The target was a dioxygenase from Pseudomonadota, possibly a single domain of a larger protein. The site lay along its N-terminal strands and the turn between them, extending to neighbouring strands and loops. The binder was a 126-residue nanobody, numbered sequentially rather than by an antibody scheme. All structures and effects on binding were computed, not measured, and may be mistaken.

Target sequence: MADLVLVLPSGRELELPYLGEPPHGDSFHSLTIDGAPLPGYLWGSHFVSTADSRYLAGDWMAEKFERKTIVIDISARRYLVLPKRVPGIRFHGLTLLGDGQRQIEGFEIEDSQGWMAF

Starting nanobody sequence: QVQLQESGGGLVQAGGSLRLSCAASGNSVSDLFVGWYRQAPGKERELVASISVDGKINYADSVKGRFTISRDNAKNTVYLQMNSLKPEDTAVYYCAANLANEVILKIGGKLYFNYWGQGTQVTVSS

Here is the predicted structure of the unmutated complex.
């Protein structure tokens, strides 16, 4: 399997070095932003971004193979890990929606949330 | 959902010019990352030019200074102006795009777009 590069809507590129691939699973990768490594691993190849390329979301996993959804604030180098994986993610403005979710059911990004720095 | 239709191809003599158009429907081109690809017979598709949502432009080395990509939001169209055409520019030209809230994967230096047009033939005779 190969390293990924994510090309954001702004044209910014994020390098995701290949780390491994479990049987019958997607590959997983690391991410470093401005020299700072994101904890955990980005899983698979399905990622979405806000139109301004500030926020990136996708599948994430910690040391144990429990897949969750992460939201990364690229400009502030901070992240949120949602309690459960949200399938079929997309952004509508600053709201992260999953399959079949209406806007009021989505996850709205706010500064007051429990962001973790990296 | 995003549909792309190329036009403007044809037969042209070396040194001539053509303007290709990529008309989008299902989404505004202002919210698309758009690329032009070409594929000559027996060769892999290669990226020729791209324009990001924020207007960042990239060209393949083989076309720099001769080709210009541009976006017209009022006409919902992306253009590829091709000047000083050479026989080696002969190919089927494809428009490709991704939505603003989608990232594009790049693997081994190649971009992988989600939406593709059907292509338009450009033939440059000597």
């Amino acid at each position: 399997m190969a390293d990924l590069v994510l090309v954001l809507p702004s044209g910014r590129e994020l390098e995701l070095p290949y780390l491994g691939e479990p049987p019958h699973g997607d590959s997983f990768h690391s991410l470093t932003i401005d020299g700072a490594p994101l904890p955990g691993y980005l899983w698979g190849s399905h990622f979405v971004s806000t139109a301004d390329s500030r926020y990136l979301a996708g599948d994430w996993m910690a040391e144990k193979f429990e897949r969750k959804t992460i939201v990364i604030d690229i400009s502030a180098r901070r992240y949120l890990v949602l309690p459960k994986r949200v399938p079929g993610i997309r952004f509508h403005g600053l709201t992260l929606l999953g399959d079949g979710q209406r806007q009021i059911e989505g996850f709205e990004i706010e500064d007051s949330q429990g962001w973790m720095a990296f | 959902q995003v549909q792309l239709q190329e036009s403007g191809g044809g037969l042209v003599q070396a040194g001539g010019s053509l303007r290709l158009s990529c008309a989008a429907s299902g989404n505004s081109v202002s919210d698309l990352f758009v690329g032009w690809y070409r594929q000559a017979p027996g060769k892999e598709r290669e990226l020729v030019a791209s324009i990001s949502v924020d207007g960042k432009i990239n060209y393949a080395d083989s076309v720099k200074g001769r080709f210009t990509i541009s976006r017209d939001n009022a006409k919902n169209t992306v253009y590829l102006q091709m000047n000083s055409l050479k026989p080696e520019d002969t190919a089927v030209y494809y428009c490709a795009a991704n939505l603003a809230n989608e990232v594009i994967l790049k693997i081994g230096g190649k971009l992988y777009f989600n939406y593709w047009g059907q292509g338009t033939q450009v033939t440059v005779s000597s």

In the starting model, the nanobody's CDR3 ran alongside the target's first strand, with I104 and K106 forming backbone hydrogen bonds to target V7 and V5. CDR1 contributed F33 against target V7, while CDR2 met the turn at target P9, S10 and G11. This design was the initial lead, and every substitution below refers to the binder.

Should the binder carry A100L and I107M in CDR3, the prediction ran, its affinity would fall. A100 had grazed target P9 and S49 to A51, and I107 had rested on target L4. The variant could not be placed reliably, so neither substitution could be singled out.

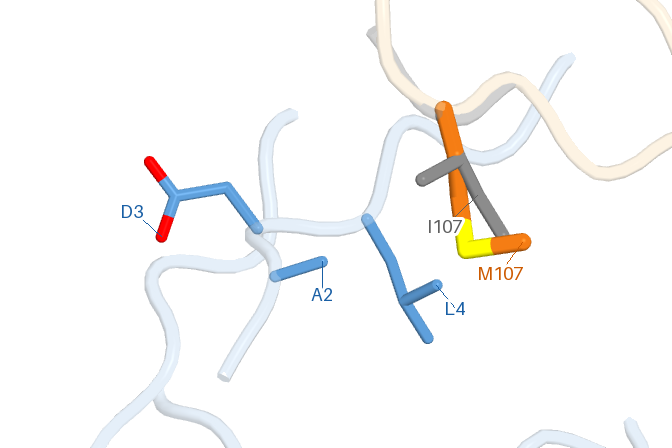
I107M near target A2, D3 and L4, with the old side chain in gray, the new in orange and target residues in blue. Throughout, dashed lines are the polar contacts of just the one model drawn; only those that persist from model to model count as bonds in the text.

N101A with L105M, both in CDR3, was judged a probable impairment. N101 had hydrogen-bonded to the backbones of target S49 and F91, and L105 had lain against target S45. Alanine has no polar side chain to offer, but with the binding mode uncertain this explanation remained tentative.

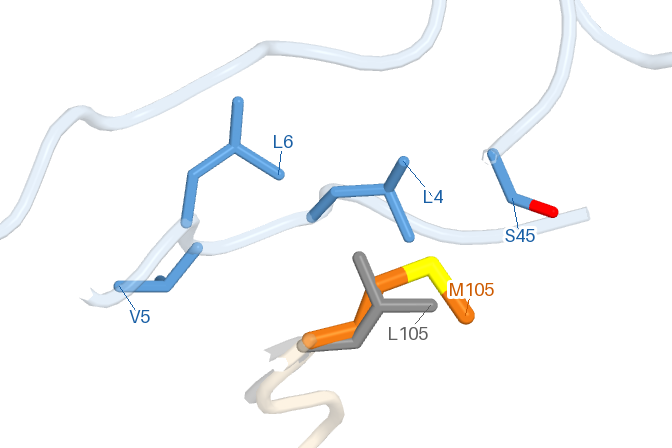
L105M beside target L4, V5, L6 and S45.

Predicted affinity after D54L in CDR2 and V103L in CDR3 stood far below that of the current lead. D54 had touched target S10, while V103 had nestled among target L6, L8, F47 and V48. No dependable complex emerged; a longer side chain may have crowded that hydrophobic pocket.

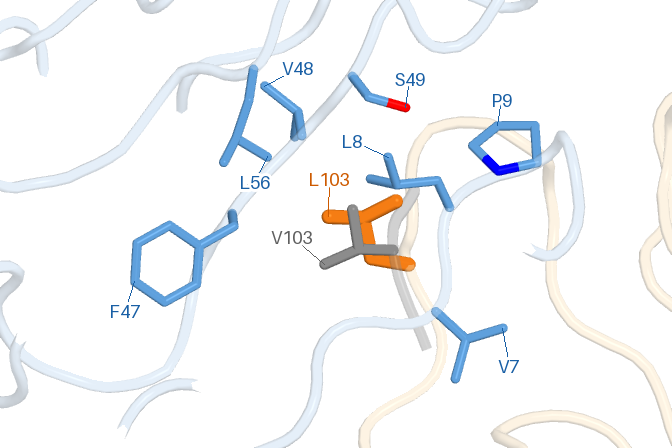
V103L among target V7, L8, P9, F47, V48, S49 and L56.

According to the model, L99R in CDR3 likely had little effect on binding. The leucine had made no lasting contact, and the arginine brought a like charge near target R90 without evident cost. The lead was retained.

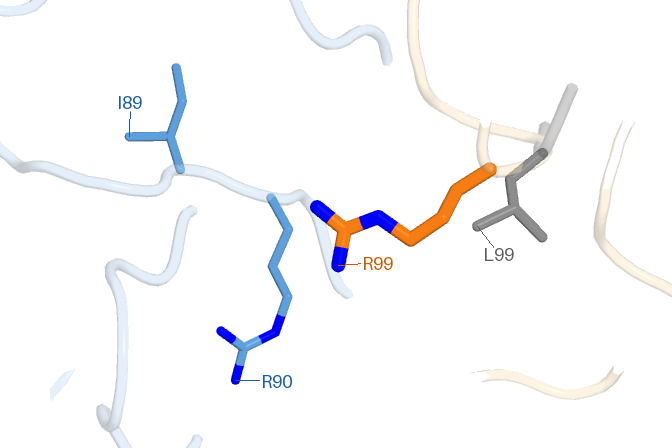
L99R near target I89 and R90.

The D54L variant was thought to leave the binder about as able to bind as before. Leucine lay against target S10 just as aspartate had, so the charge seemed dispensable. This pointed to V103L as the likelier cause of the earlier paired loss.

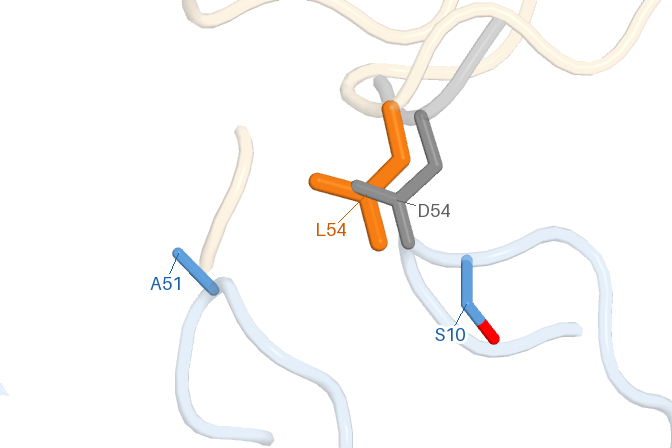
D54L beside target S10 and A51.

If S52W were made in CDR2, binding would probably be little changed. The serine had skimmed target P9 to G11, whereas the tryptophan lay on target V7. The new nonpolar contact brought no clear advantage and was not adopted.

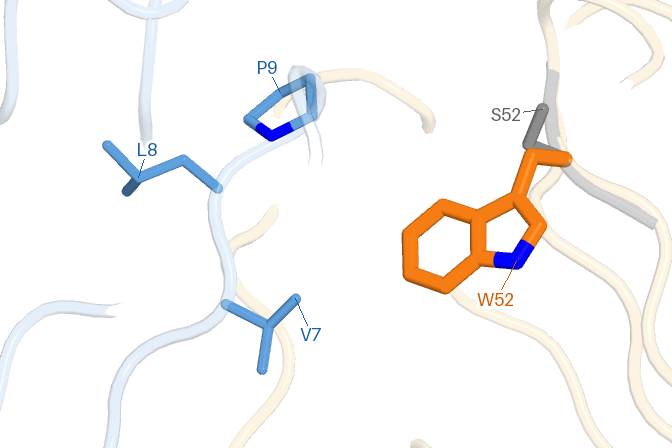
S52W near target V7, L8 and P9, with the old binder laid onto the new pose.

With L99R and G108L together in CDR3, affinity was expected to rise, and this design became the current lead. Neither position held a persistent contact before or after, and N101 lost its backbone bond to target S49, so the contacts did not explain the gain. Because L99R alone had been neutral, G108L was the likelier contributor, alone or in combination.

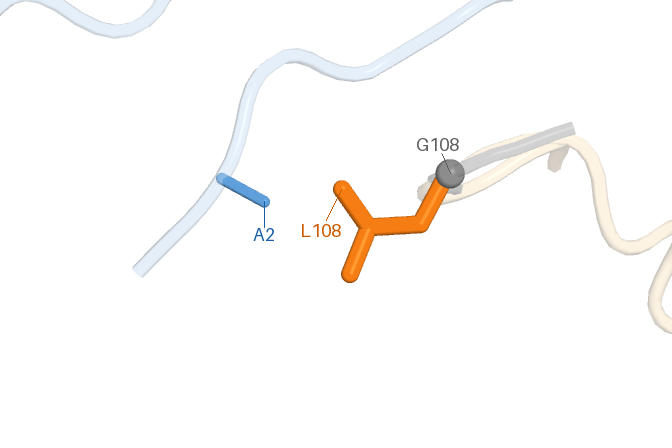
G108L near target A2.

A100Y with L105R amounted to a probable severe impairment. A100 had sat against target A51, and L105 had brushed target V5, L6 and S45. Added bulk at the first position or charge beside a largely nonpolar strand could have been responsible, but the model gave no trustworthy arrangement to inspect.

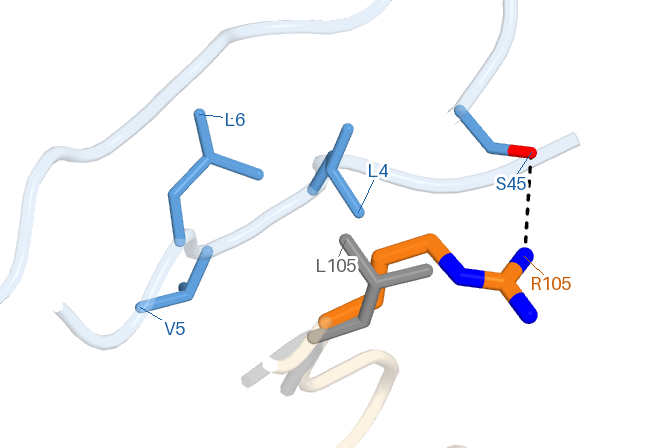
L105R beside target L4, V5, L6 and S45.

Modelled affinity after N101D and K106G stood above that of the current lead, and both were carried forward. Where N101 had bonded to the backbone of target F91, D101 formed a salt bridge with target R90 and restored the backbone bond to S49. G106 gave up the lysine's packing on target V5 and V7 and its salt bridge with E13, yet kept the backbone bond to V5. Binder S52 and I104 also gained packing on target S10 and V7, respectively. The credit could not be divided, but strand pairing appeared not to need the lysine side chain.

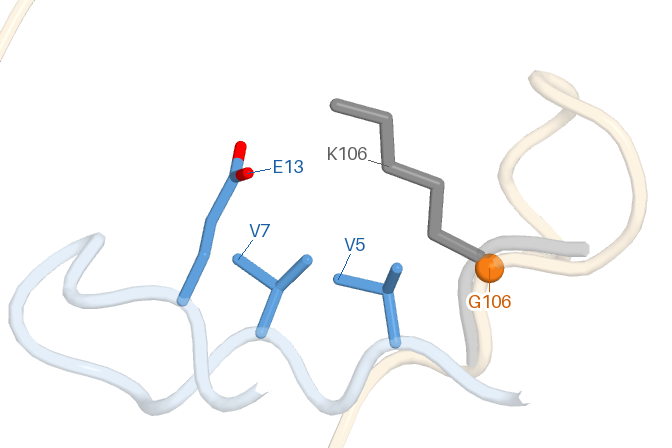
K106G beside target V5, V7 and E13.

The model suggested that S52T with L105V greatly diminished binding. S52 had packed against target S10 and hydrogen-bonded to its backbone, whereas T52 made no stable contact. Binder F33 lost target V7 and P9, and V53 lost its backbone bond to P9. V105 settled on target L4 and S45, where leucine had touched only lightly, and V103 gained contacts with target L8 and F47. These gains apparently did not offset the loosening around the turn.

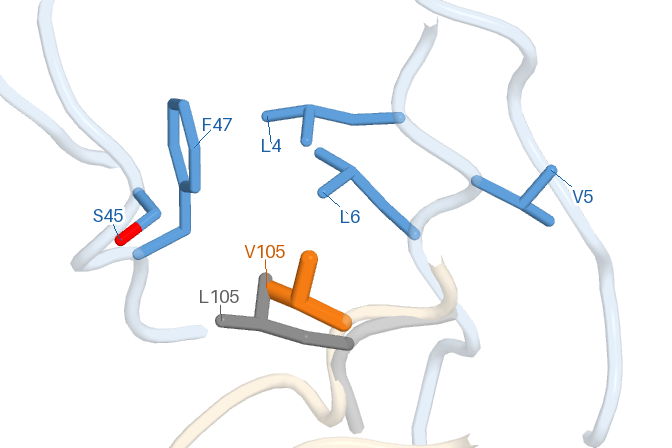
L105V among target L4, V5, L6, S45 and F47.

The D101S variant was predicted to be less able to bind. Serine kept the backbone bond to target S49 but lost the salt bridge with R90, suggesting that a carboxylate suited the neighbourhood of this arginine better than a short neutral group.

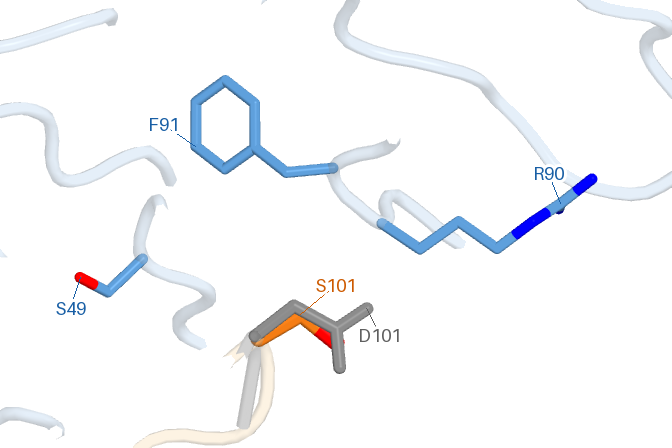
D101S near target S49, R90 and F91.

If D54T were made, binding would probably be improved, and this design became the current lead. Threonine preserved the packing on target S10 and added a hydrogen bond to its backbone, while binder F33 gained contact with target G11. Since leucine had been neutral here in the starting design, the new bond was a more plausible cause than the removal of charge.

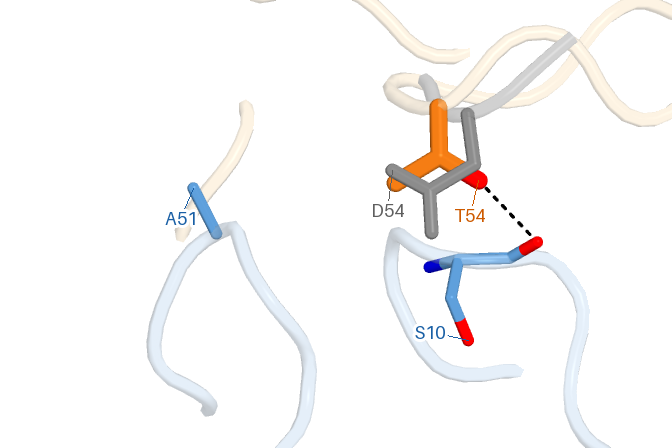
D54T beside target S10 and A51.

Should the binder carry D101L, its affinity was forecast to fall sharply. In the current lead, D101 rested on target F91 and hydrogen-bonded to the backbones of S49 and F91. Leucine lay against target T50, A51 and F91 but made neither bond, so nonpolar packing seemed a poor exchange for polar anchoring.

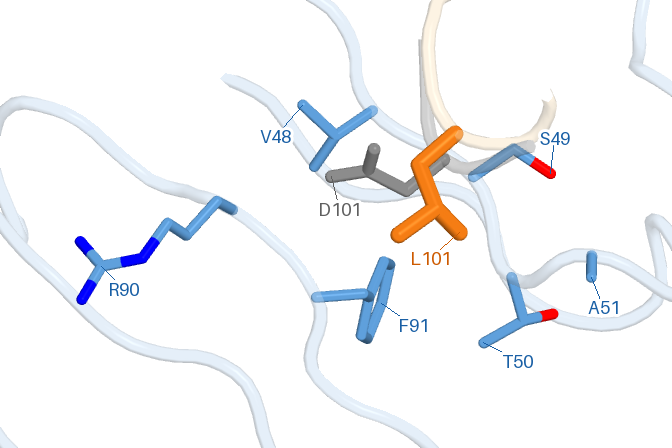
D101L among target V48, S49, T50, A51, R90 and F91.

L111V in CDR3 registered as a probable large impairment. Both side chains only grazed target V7, although binder K56 lost its contact with target G11. The contacts hardly accounted for so large an effect; the leucine may have supported the shape of the loop.

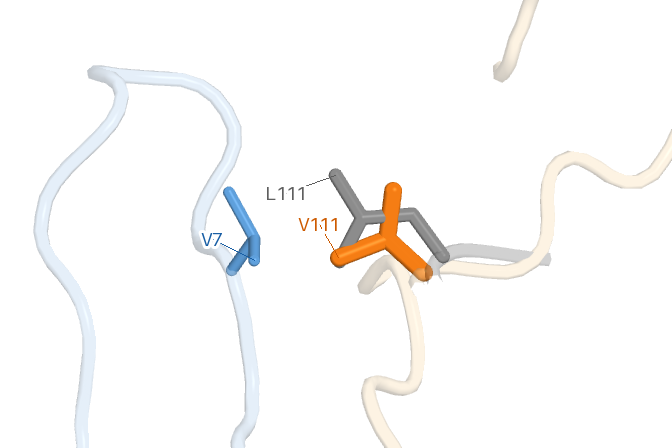
L111V near target V7.

Computed affinity after V103Y and L111F lay far below that of the current lead. V103 had fitted against target L6, F47 and V48, while L111 had been at the fringe of target V7. The complex could not be modelled with confidence. An aromatic ring might have overfilled the pocket at 103, although the change at 111 could also have contributed.

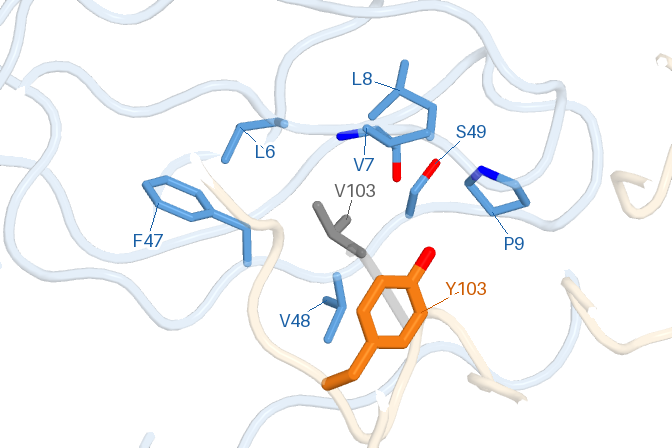
V103Y among target L6 to P9 and F47 to S49, with the variant laid onto the earlier design's pose.

By the model's account, A100Y with I104L likely weakened binding greatly. Tyrosine extended the alanine's contact with target A51 to T50 and bonded to the backbone of F91, while L104 kept the isoleucine's packing and backbone bond with target V7. Binder V103 gained a backbone bond to target F47, but F33 lost target G11 and D101 lost its packing on F91. The tyrosine may have displaced its neighbour, or leucine may have suited the strand less well than β-branched isoleucine.

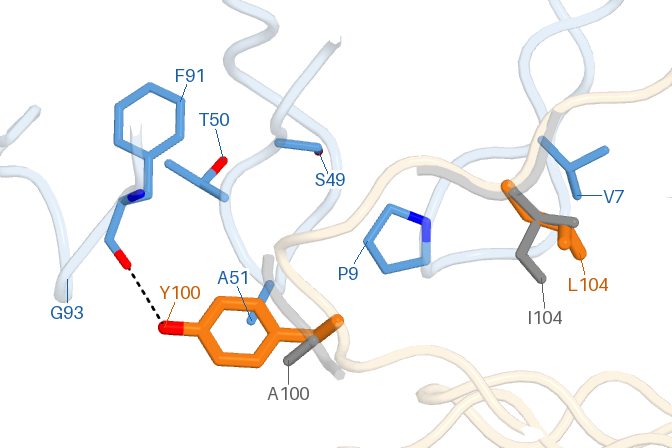
A100Y and I104L near target V7, P9, S49, T50, A51, F91 and G93.

The best design overall therefore carried D54T, L99R, N101D, K106G and G108L, and was predicted to bind far better than the start. Its interface was modelled with confidence, and in it L108 rested on target A2.

Final nanobody sequence: QVQLQESGGGLVQAGGSLRLSCAASGNSVSDLFVGWYRQAPGKERELVASISVTGKINYADSVKGRFTISRDNAKNTVYLQMNSLKPEDTAVYYCAANRADEVILGILGKLYFNYWGQGTQVTVSS

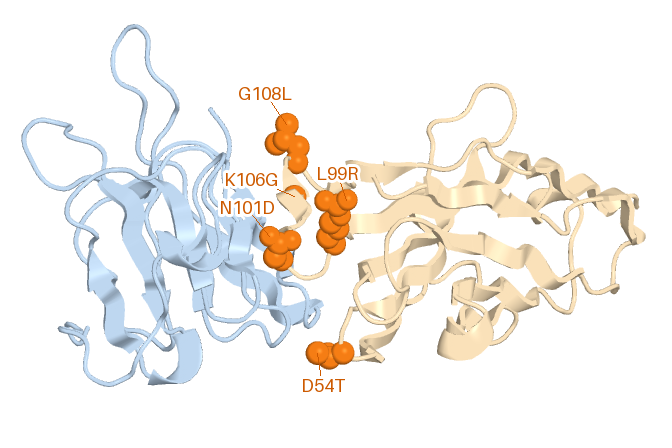
The final complex, with the target in pale blue, the binder in pale orange and side chains differing from the start as orange spheres.

Taken together, the predictions favored a CDR3 paired through its backbone with target V5 and V7, with glycine sufficient at binder position 106 and nonpolar I104, L105, I107 and L108 lining that stretch. They favored compact valine at 103 against target L6, F47 and V48, and aspartate at 101 near target S49, R90 and F91. At the target's P9 to G11 turn, they favored the small hydroxyl side chains of binder S52 and T54, supported by F33, V53 and K56. They argued against serine or leucine at 101 and against shortening L111. Enlarging A100 or V103 and replacing L105 were also disfavored, although that evidence came only from paired substitutions.